Client: The target is a GRAM domain-containing protein from Gordonia: MSDDSPLATWQAARSMGKMAVPGELQLTRTHVIFEPKSKRAAGARFSVRLSFVAAVGTAPGTGKFFSGGKRERLCVTLGDGSEWLFVMGGLDDVTQRIRERLGGQR

The starting minibinder is: DDENPFSFEEAERASNEKAEELLKEGEERYGELSEEKRERLEQAGLAVLMLLYFGMEFDSLEEMMEMYRKAMEELIDSGDPDKVIDKFNN

Predicted structure:
């Protein structure tokens, strides 16, 4: 069964609190998922249906070394206005891939 | 987009190897670490790796690893990693 398989994955650190949580951002056919690397960080796990994603873009870095660094972060905005932030490379690629799934075709 | 002239996989291997060296040296100086503290330091090391690799730019792996070493040594030498995190965040 490949319906649970990610279409793409990226090394990412979820920017939350004082120290970003390392893990993997995953895009499936139906979800955006963040899997923390450590079981001790299970509370940082994130999974949302693409239908609930209102926008994807970037946010400025925190300027703080451990929480988000100096470069732009991925910002996933949900339907309720909440923002989920990730320190990662390939921002143009991840943004394009998620937006393609939101649009439903290419 | 990977702005560095070396891959994340190369950085991860170098960082893991360095972390093992630094933890061993720290235990020789300060005594054996609890399982909990060792796990916290390993998590912090992975966070440092990702923040350096994706949050900054380096001309070489050696340059990145020098910053990695400095951050990890501070975390290992400290009795309170949260204070080190606060220090580096300011």
């Amino acid at each position: 069964m490949s319906d649970d398989s990610p279409l793409a994955t990226w090394q990412a650190a979820r920017s939350m609190g004082k120290m970003a949580v390392p893990g993997e951002l995953q895009l499936t056919r139906t979800h955006v998922i963040f899997e923390p690397k450590s079981k001790r960080a299970a509370g940082a796990r994130f999974s949302v249906r693409l239908s609930f994603v209102a926008a994807v873009g970037t946010a400025p870095g925190t300027g703080k070394f451990f929480s988000g660094g100096k470069r732009e972060r991925l910002c996933v905005t949900l339907g309720d206005g909440s923002e989920w932030l990730f320190v990662m490379g390939g921002l143009d690629d991840v943004t394009q891939r998620i937006r393609e799934r939101l649009g439903g075709q290419r | 987009d990977d702005e560095n002239p070396f891959s994340f996989e190369e950085a991860e291997r170098a960082s893991n190897e360095k972390a093992e060296e630094l933890l061993k040296e720290g235990e020789e100086r300060y005594g054996e670490l609890s399982e909990e503290k060792r796990e916290r330091l390993e998590q912090a090391g992975l966070a440092v790796l990702m923040l350096l690799y994706f949050g900054m730019e380096f001309d070489s792996l050696e340059e990145m690893m020098e910053m990695y070493r400095k951050a990890m040594e501070e975390l290992i030498d400290s009795g309170d990693p949260d204070k080190v995190i606060d220090k580096f965040n300011n």

Consultant: All structures and binding effects here are computed, not measured.

Client: The first design combines Q43D and N89A. Binder Q43 touches target S38, while N89 hydrogen-bonds to the target backbone at K18, F65 and F66. What happens?

Consultant: The pair is predicted to be harmful, so the start remains our template. No reliable pose emerges to explain it, though alanine cannot make asparagine's side-chain hydrogen bonds.

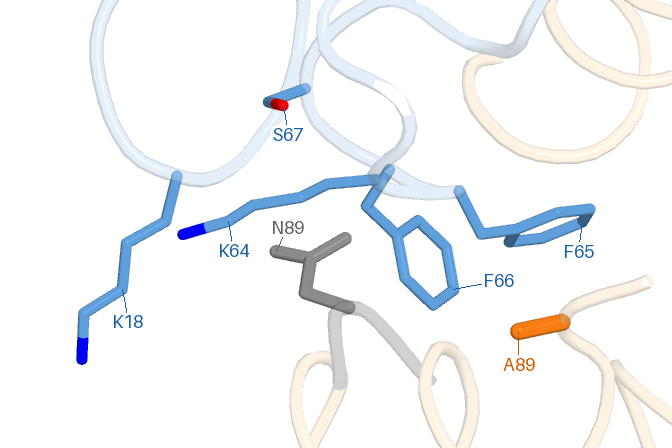
N89A laid onto the earlier pose, with the old side chain gray, the new orange, and target K18 and K64 to S67 blue. Dashes in these pictures mark polar contacts in a single prediction; the text follows the consensus of the predictions, so the two can differ.

Client: What about M50Y, in helix 2? The methionine lies against target Q11, A12 and P22.

Consultant: Computed binding goes up sharply, and this becomes the template. Tyrosine keeps those contacts, reaches target A13 and hydrogen-bonds to Q11. Its ring probably covers this strand surface better while offering a polar partner.

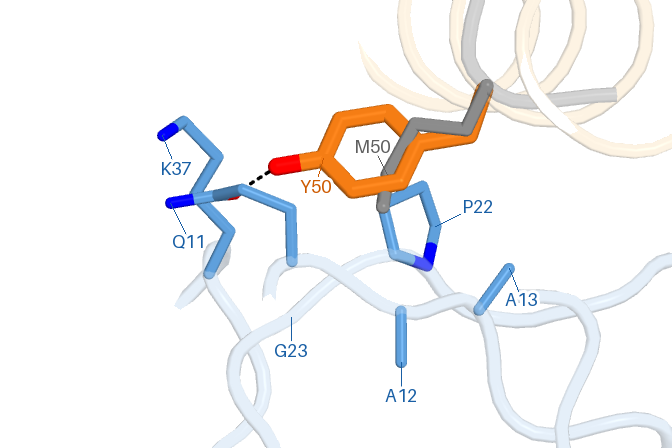
M50Y beside target Q11, A12, A13 and P22.

Client: And D1S with E3Y, in the opening loop? D1 has no steady target contact; E3 forms a salt bridge with target R71.

Consultant: They are expected to enhance affinity, and both carry forward. Y3 rests against target R71, and binder D82 gains a salt bridge to target K18. An aromatic ring may suit arginine's flat end, though this design doesn't separate the mutations.

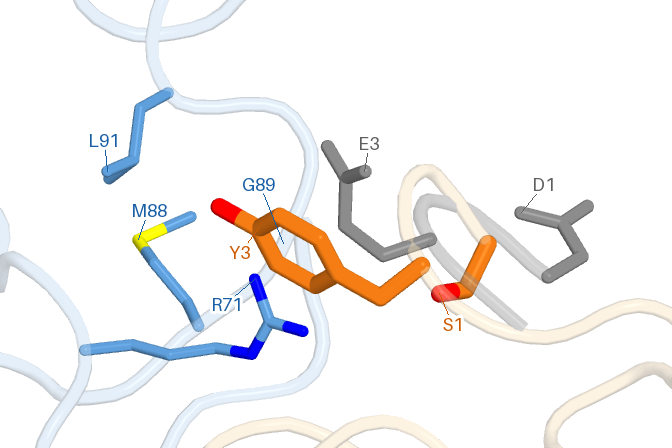
E3Y and D1S with target R71, M88, G89 and L91.

Client: How about A44E with Y50F? A44, in helix 2, grazes target M19 and F66; Y50 hydrogen-bonds to target Q11.

Consultant: This design is predicted to bind more weakly. E44 meets target M19, and F50 keeps its packing but loses the hydrogen bond. Either the missing hydroxyl or a charge beside methionine could be responsible.

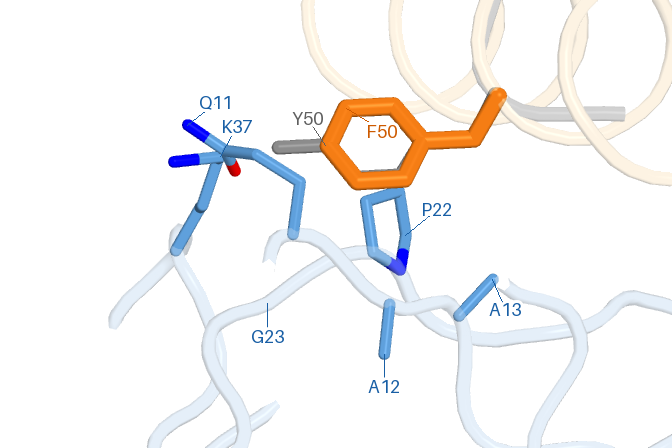
Y50F near target Q11, A12, A13, P22 and K37.

Client: What do R40M and E57D do? Binder R40 sits near the like-charged target K18, and loop residue E57 pairs with target R71.

Consultant: They are predicted to impair binding severely. M40 only brushes the target's own R40, and D57 keeps the salt bridge. Binder D82 and I85 lose target K18, but the contacts don't readily explain so large a drop.

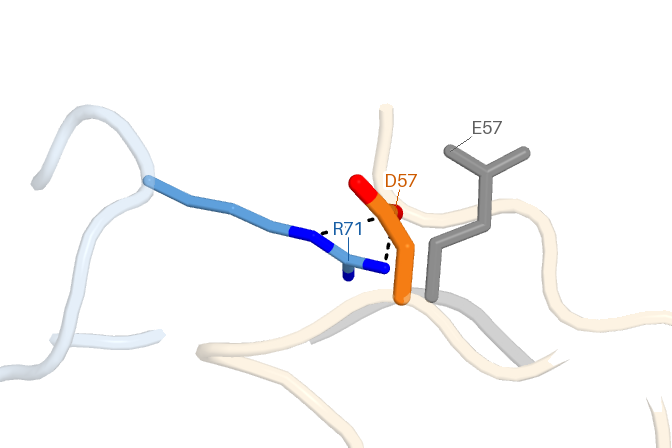
E57D beside target R71.

Client: What of L51F with D82L? L51 nestles among target F65, F66, G68 and V87, while D82, in helix 4, pairs with target K18.

Consultant: Computed binding falls steeply, leaving no trustworthy pose. The ring may crowd a space that fits leucine, and L82 cannot form a salt bridge; either could matter.

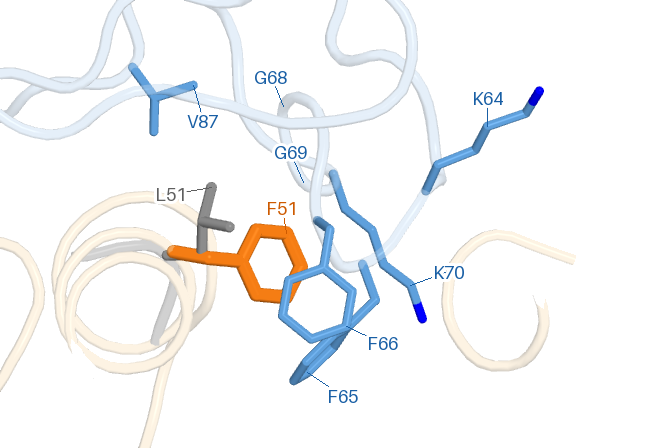
L51F among target F65, F66, G68 and V87.

Client: And N89W alone? In the template, this helix 4 asparagine hydrogen-bonds to the target backbone at K18, F65, F66 and S67.

Consultant: It is predicted to be very harmful. Tryptophan touches target F66 but makes none of those bonds. Asparagine's small amide, both donor and acceptor, seems to match this backbone in a way the bulky ring cannot.

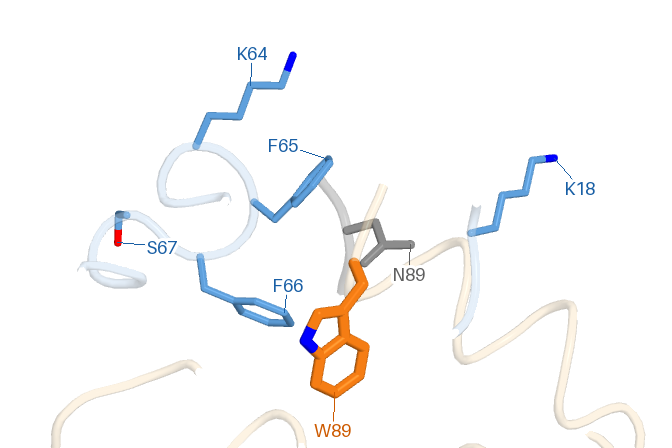
N89W with target K18 and K64 to S67.

Client: How does A44L fare, where alanine just skims target M19 and F66?

Consultant: It is expected to reduce affinity. Leucine reaches target M19, but binder A47 loses both M19 and F66, suggesting that the extra bulk props the helix away.

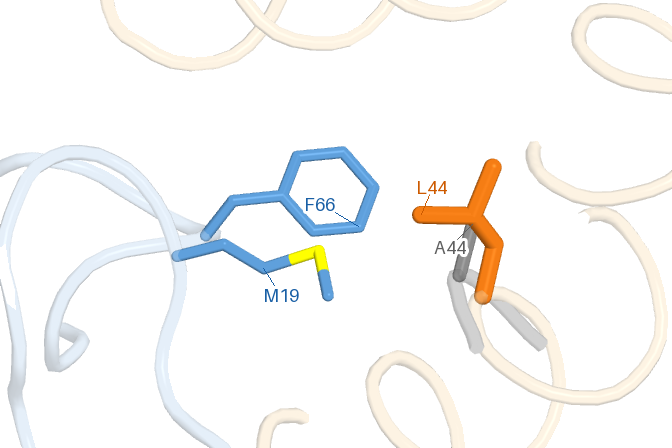
A44L beside target M19 and F66.

Client: What about E39I with L75M? E39, in helix 2, leans on target R40; L75, in helix 3, scarcely reaches target F66.

Consultant: The design is predicted to bind much more weakly. I39 still touches target R40, M75 has no steady contact, and binder E57 loses its salt bridge. Removing an acid near arginine may contribute, but neither mutation is isolated.

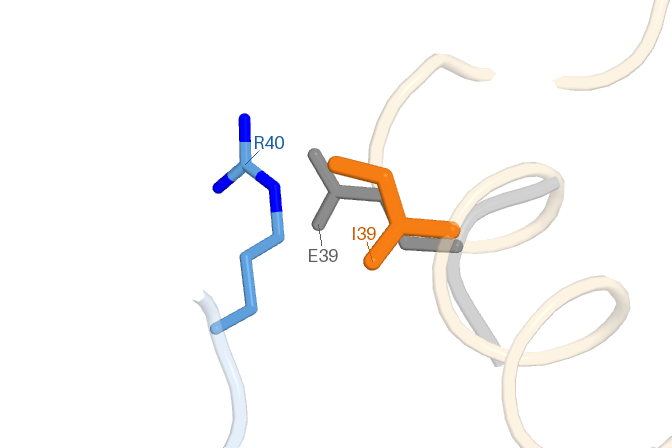
E39I beside target R40.

Client: And Y3A, where the tyrosine lies against target R71?

Consultant: Computed binding goes down. Alanine hardly reaches that arginine, which also loses its salt bridge with binder E57. The ring plausibly helps hold the arginine in place.

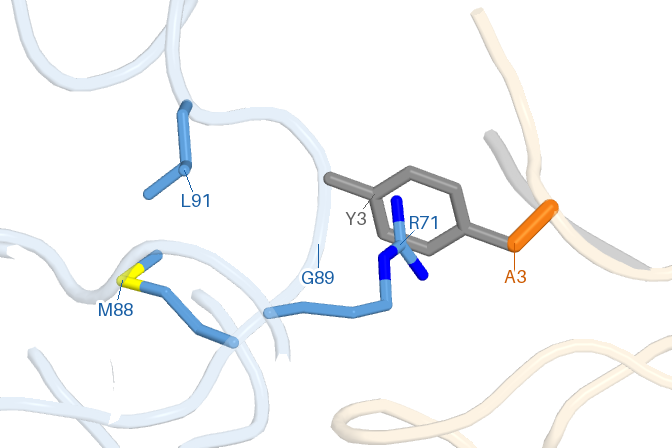
Y3A with target R71, M88, G89 and L91.

Client: How about L33I with N89D? Loop residue L33 has no steady target contact, while N89 makes those backbone hydrogen bonds.

Consultant: They are expected to reduce affinity greatly. I33 stays uninvolved; D89 keeps the bonds to target F65 and F66 but loses those to K18 and S67. Aspartate has asparagine's shape without its donor group, which is the likely problem.

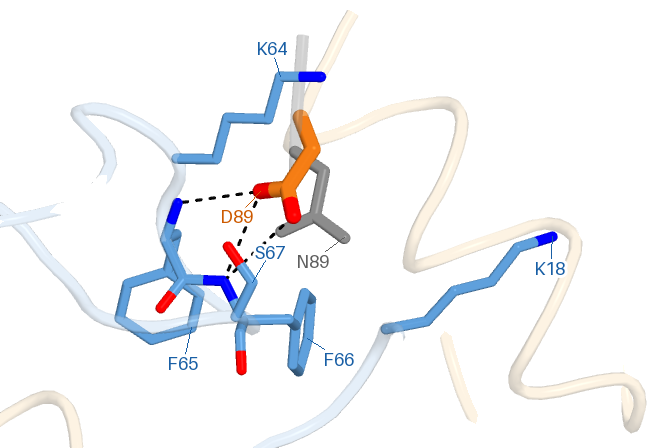
N89D near target K18 and K64 to S67.

Client: What happens with R40E, A44Y and F88Y? Binder R40 is near target K18, A44 grazes target M19 and F66, and F88, in helix 4, contacts target F65 and F66.

Consultant: The combination is predicted to be harmless, with binding about unchanged, so the template stays. E40 brushes target R40, Y44 meets target M19, and Y88 keeps both phenylalanines. The effects may be small or may cancel.

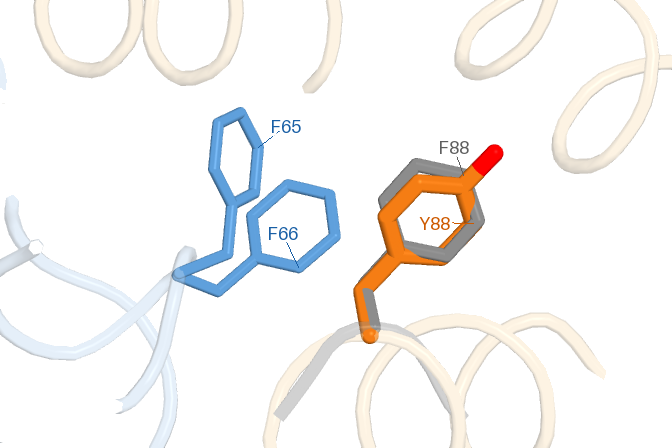
F88Y beside target F65 and F66.

Client: And A44M with A47W? Both alanines face target M19 and F66, A47 more closely.

Consultant: These are predicted to impair binding badly. M44 makes no steady contact, W47 lies on target M19 and P22, and binder V48 loses target F65. Tryptophan may be too large where the helix runs so close.

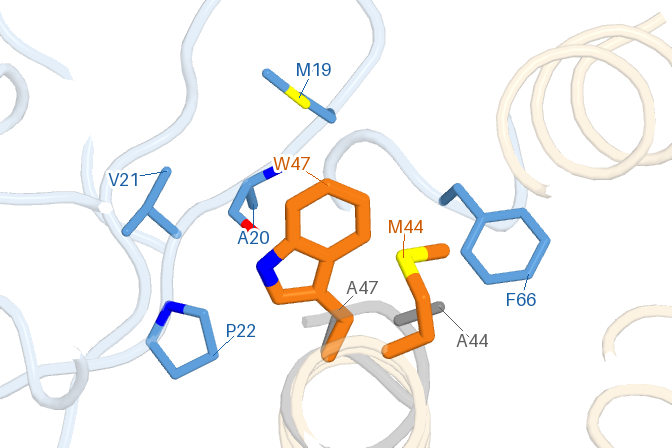
A47W and A44M with target M19, P22 and F66.

Client: What about D86A, in helix 4? The aspartate forms a salt bridge with target K18.

Consultant: Weaker binding is predicted. A86 has no steady contact, and binder D82 loses its bridge to that lysine too. Negative charge here probably helps anchor the helix.

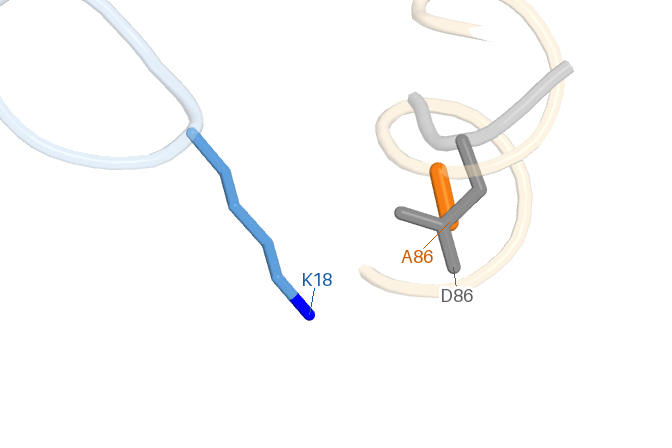
D86A beside target K18.

Client: How do D2M, E39Y and N89L fare? D2 hydrogen-bonds to the backbone of target G90, E39 touches target R40, and N89 holds the target backbone around F66.

Consultant: Computed binding drops a long way. Y39 gains a hydrogen bond to target S38, but M2 loses its contact and L89 merely skims target G63, F65 and K70. The lost backbone bonds probably outweigh any gain.

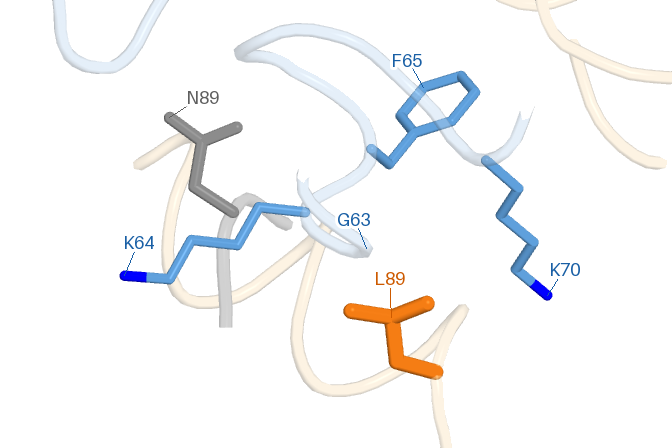
N89L near target G63, K64, F65 and K70, with the old binder laid onto the new pose.

Client: What of E12D, E57D and N89A? E12, in helix 1, pairs with target K37, E57 pairs with target R71, and N89 has its backbone bonds.

Consultant: Together they are predicted to be very harmful. D57 keeps its bridge, the shortened D12 loses contact, and A89 only brushes target K64. Losing the amide again looks costly, though the other mutations may contribute.

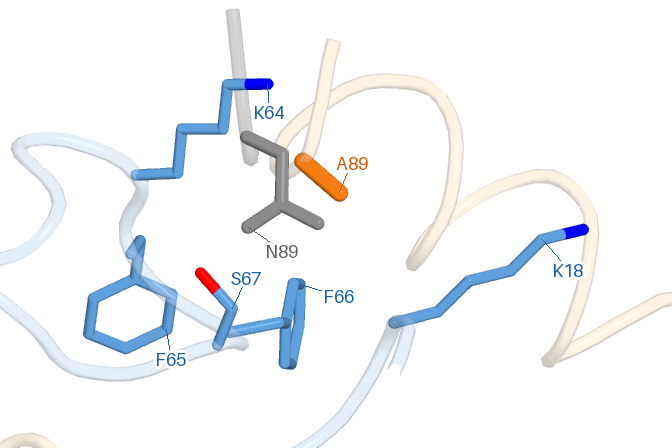
N89A with target K18 and K64 to S67.

Client: And Q43D, A71I and F88Y? Q43 lightly touches target M19 and R40, A71 in helix 3 has no steady contact, and F88 lies against target F65 and F66.

Consultant: This set is predicted to improve binding and becomes the template. D43 hydrogen-bonds to target S38 and forms a salt bridge with target R40. I71 and Y88 both contact target F65 and F66, and Y88 adds a backbone-to-backbone hydrogen bond with F65. Charge pairing and fuller hydrophobic cover are plausible reasons, but no single mutation can take the credit.

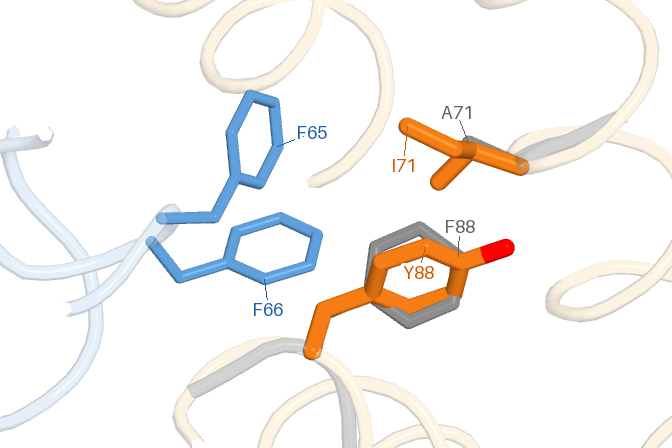
F88Y and A71I beside target F65 and F66.

Client: Which design is best overall?

Consultant: That one, which is predicted to bind far more tightly than the start. It carries D1S, E3Y, Q43D, M50Y, A71I and F88Y: SDYNPFSFEEAERASNEKAEELLKEGEERYGELSEEKRERLEDAGLAVLYLLYFGMEFDSLEEMMEMYRKIMEELIDSGDPDKVIDKYNN

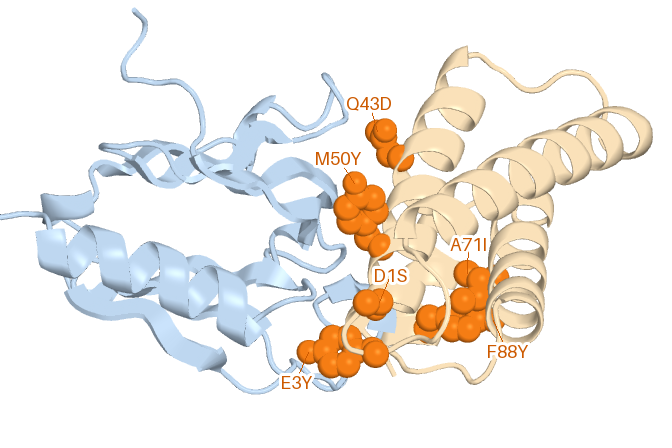
The final complex, with the target pale blue, the binder pale orange and side chains that differ from the start as orange spheres.

Client: So what does this target want from a binder?

Consultant: The predictions favor hydrophobic cover over target F65 and F66, supplied by binder V48, L51, L52, M56, I71, I85 and Y88. Beside it, they favor asparagine at binder position 89 to hydrogen-bond with the target backbone; every design replacing it fares worse. Tyrosine is preferred at 50, against target Q11 to A13 and P22, and at 3, against target R71.

Around that core, the favored design sets acids against basic residues: binder D86 with target K18, E57 with target R71, and E39, E42 and D43 with target R40. The predictions argue against removing the acid at 86 or placing leucine at 44. Large aromatics at 47 and 51 also look best avoided, although that evidence comes only from combined mutations.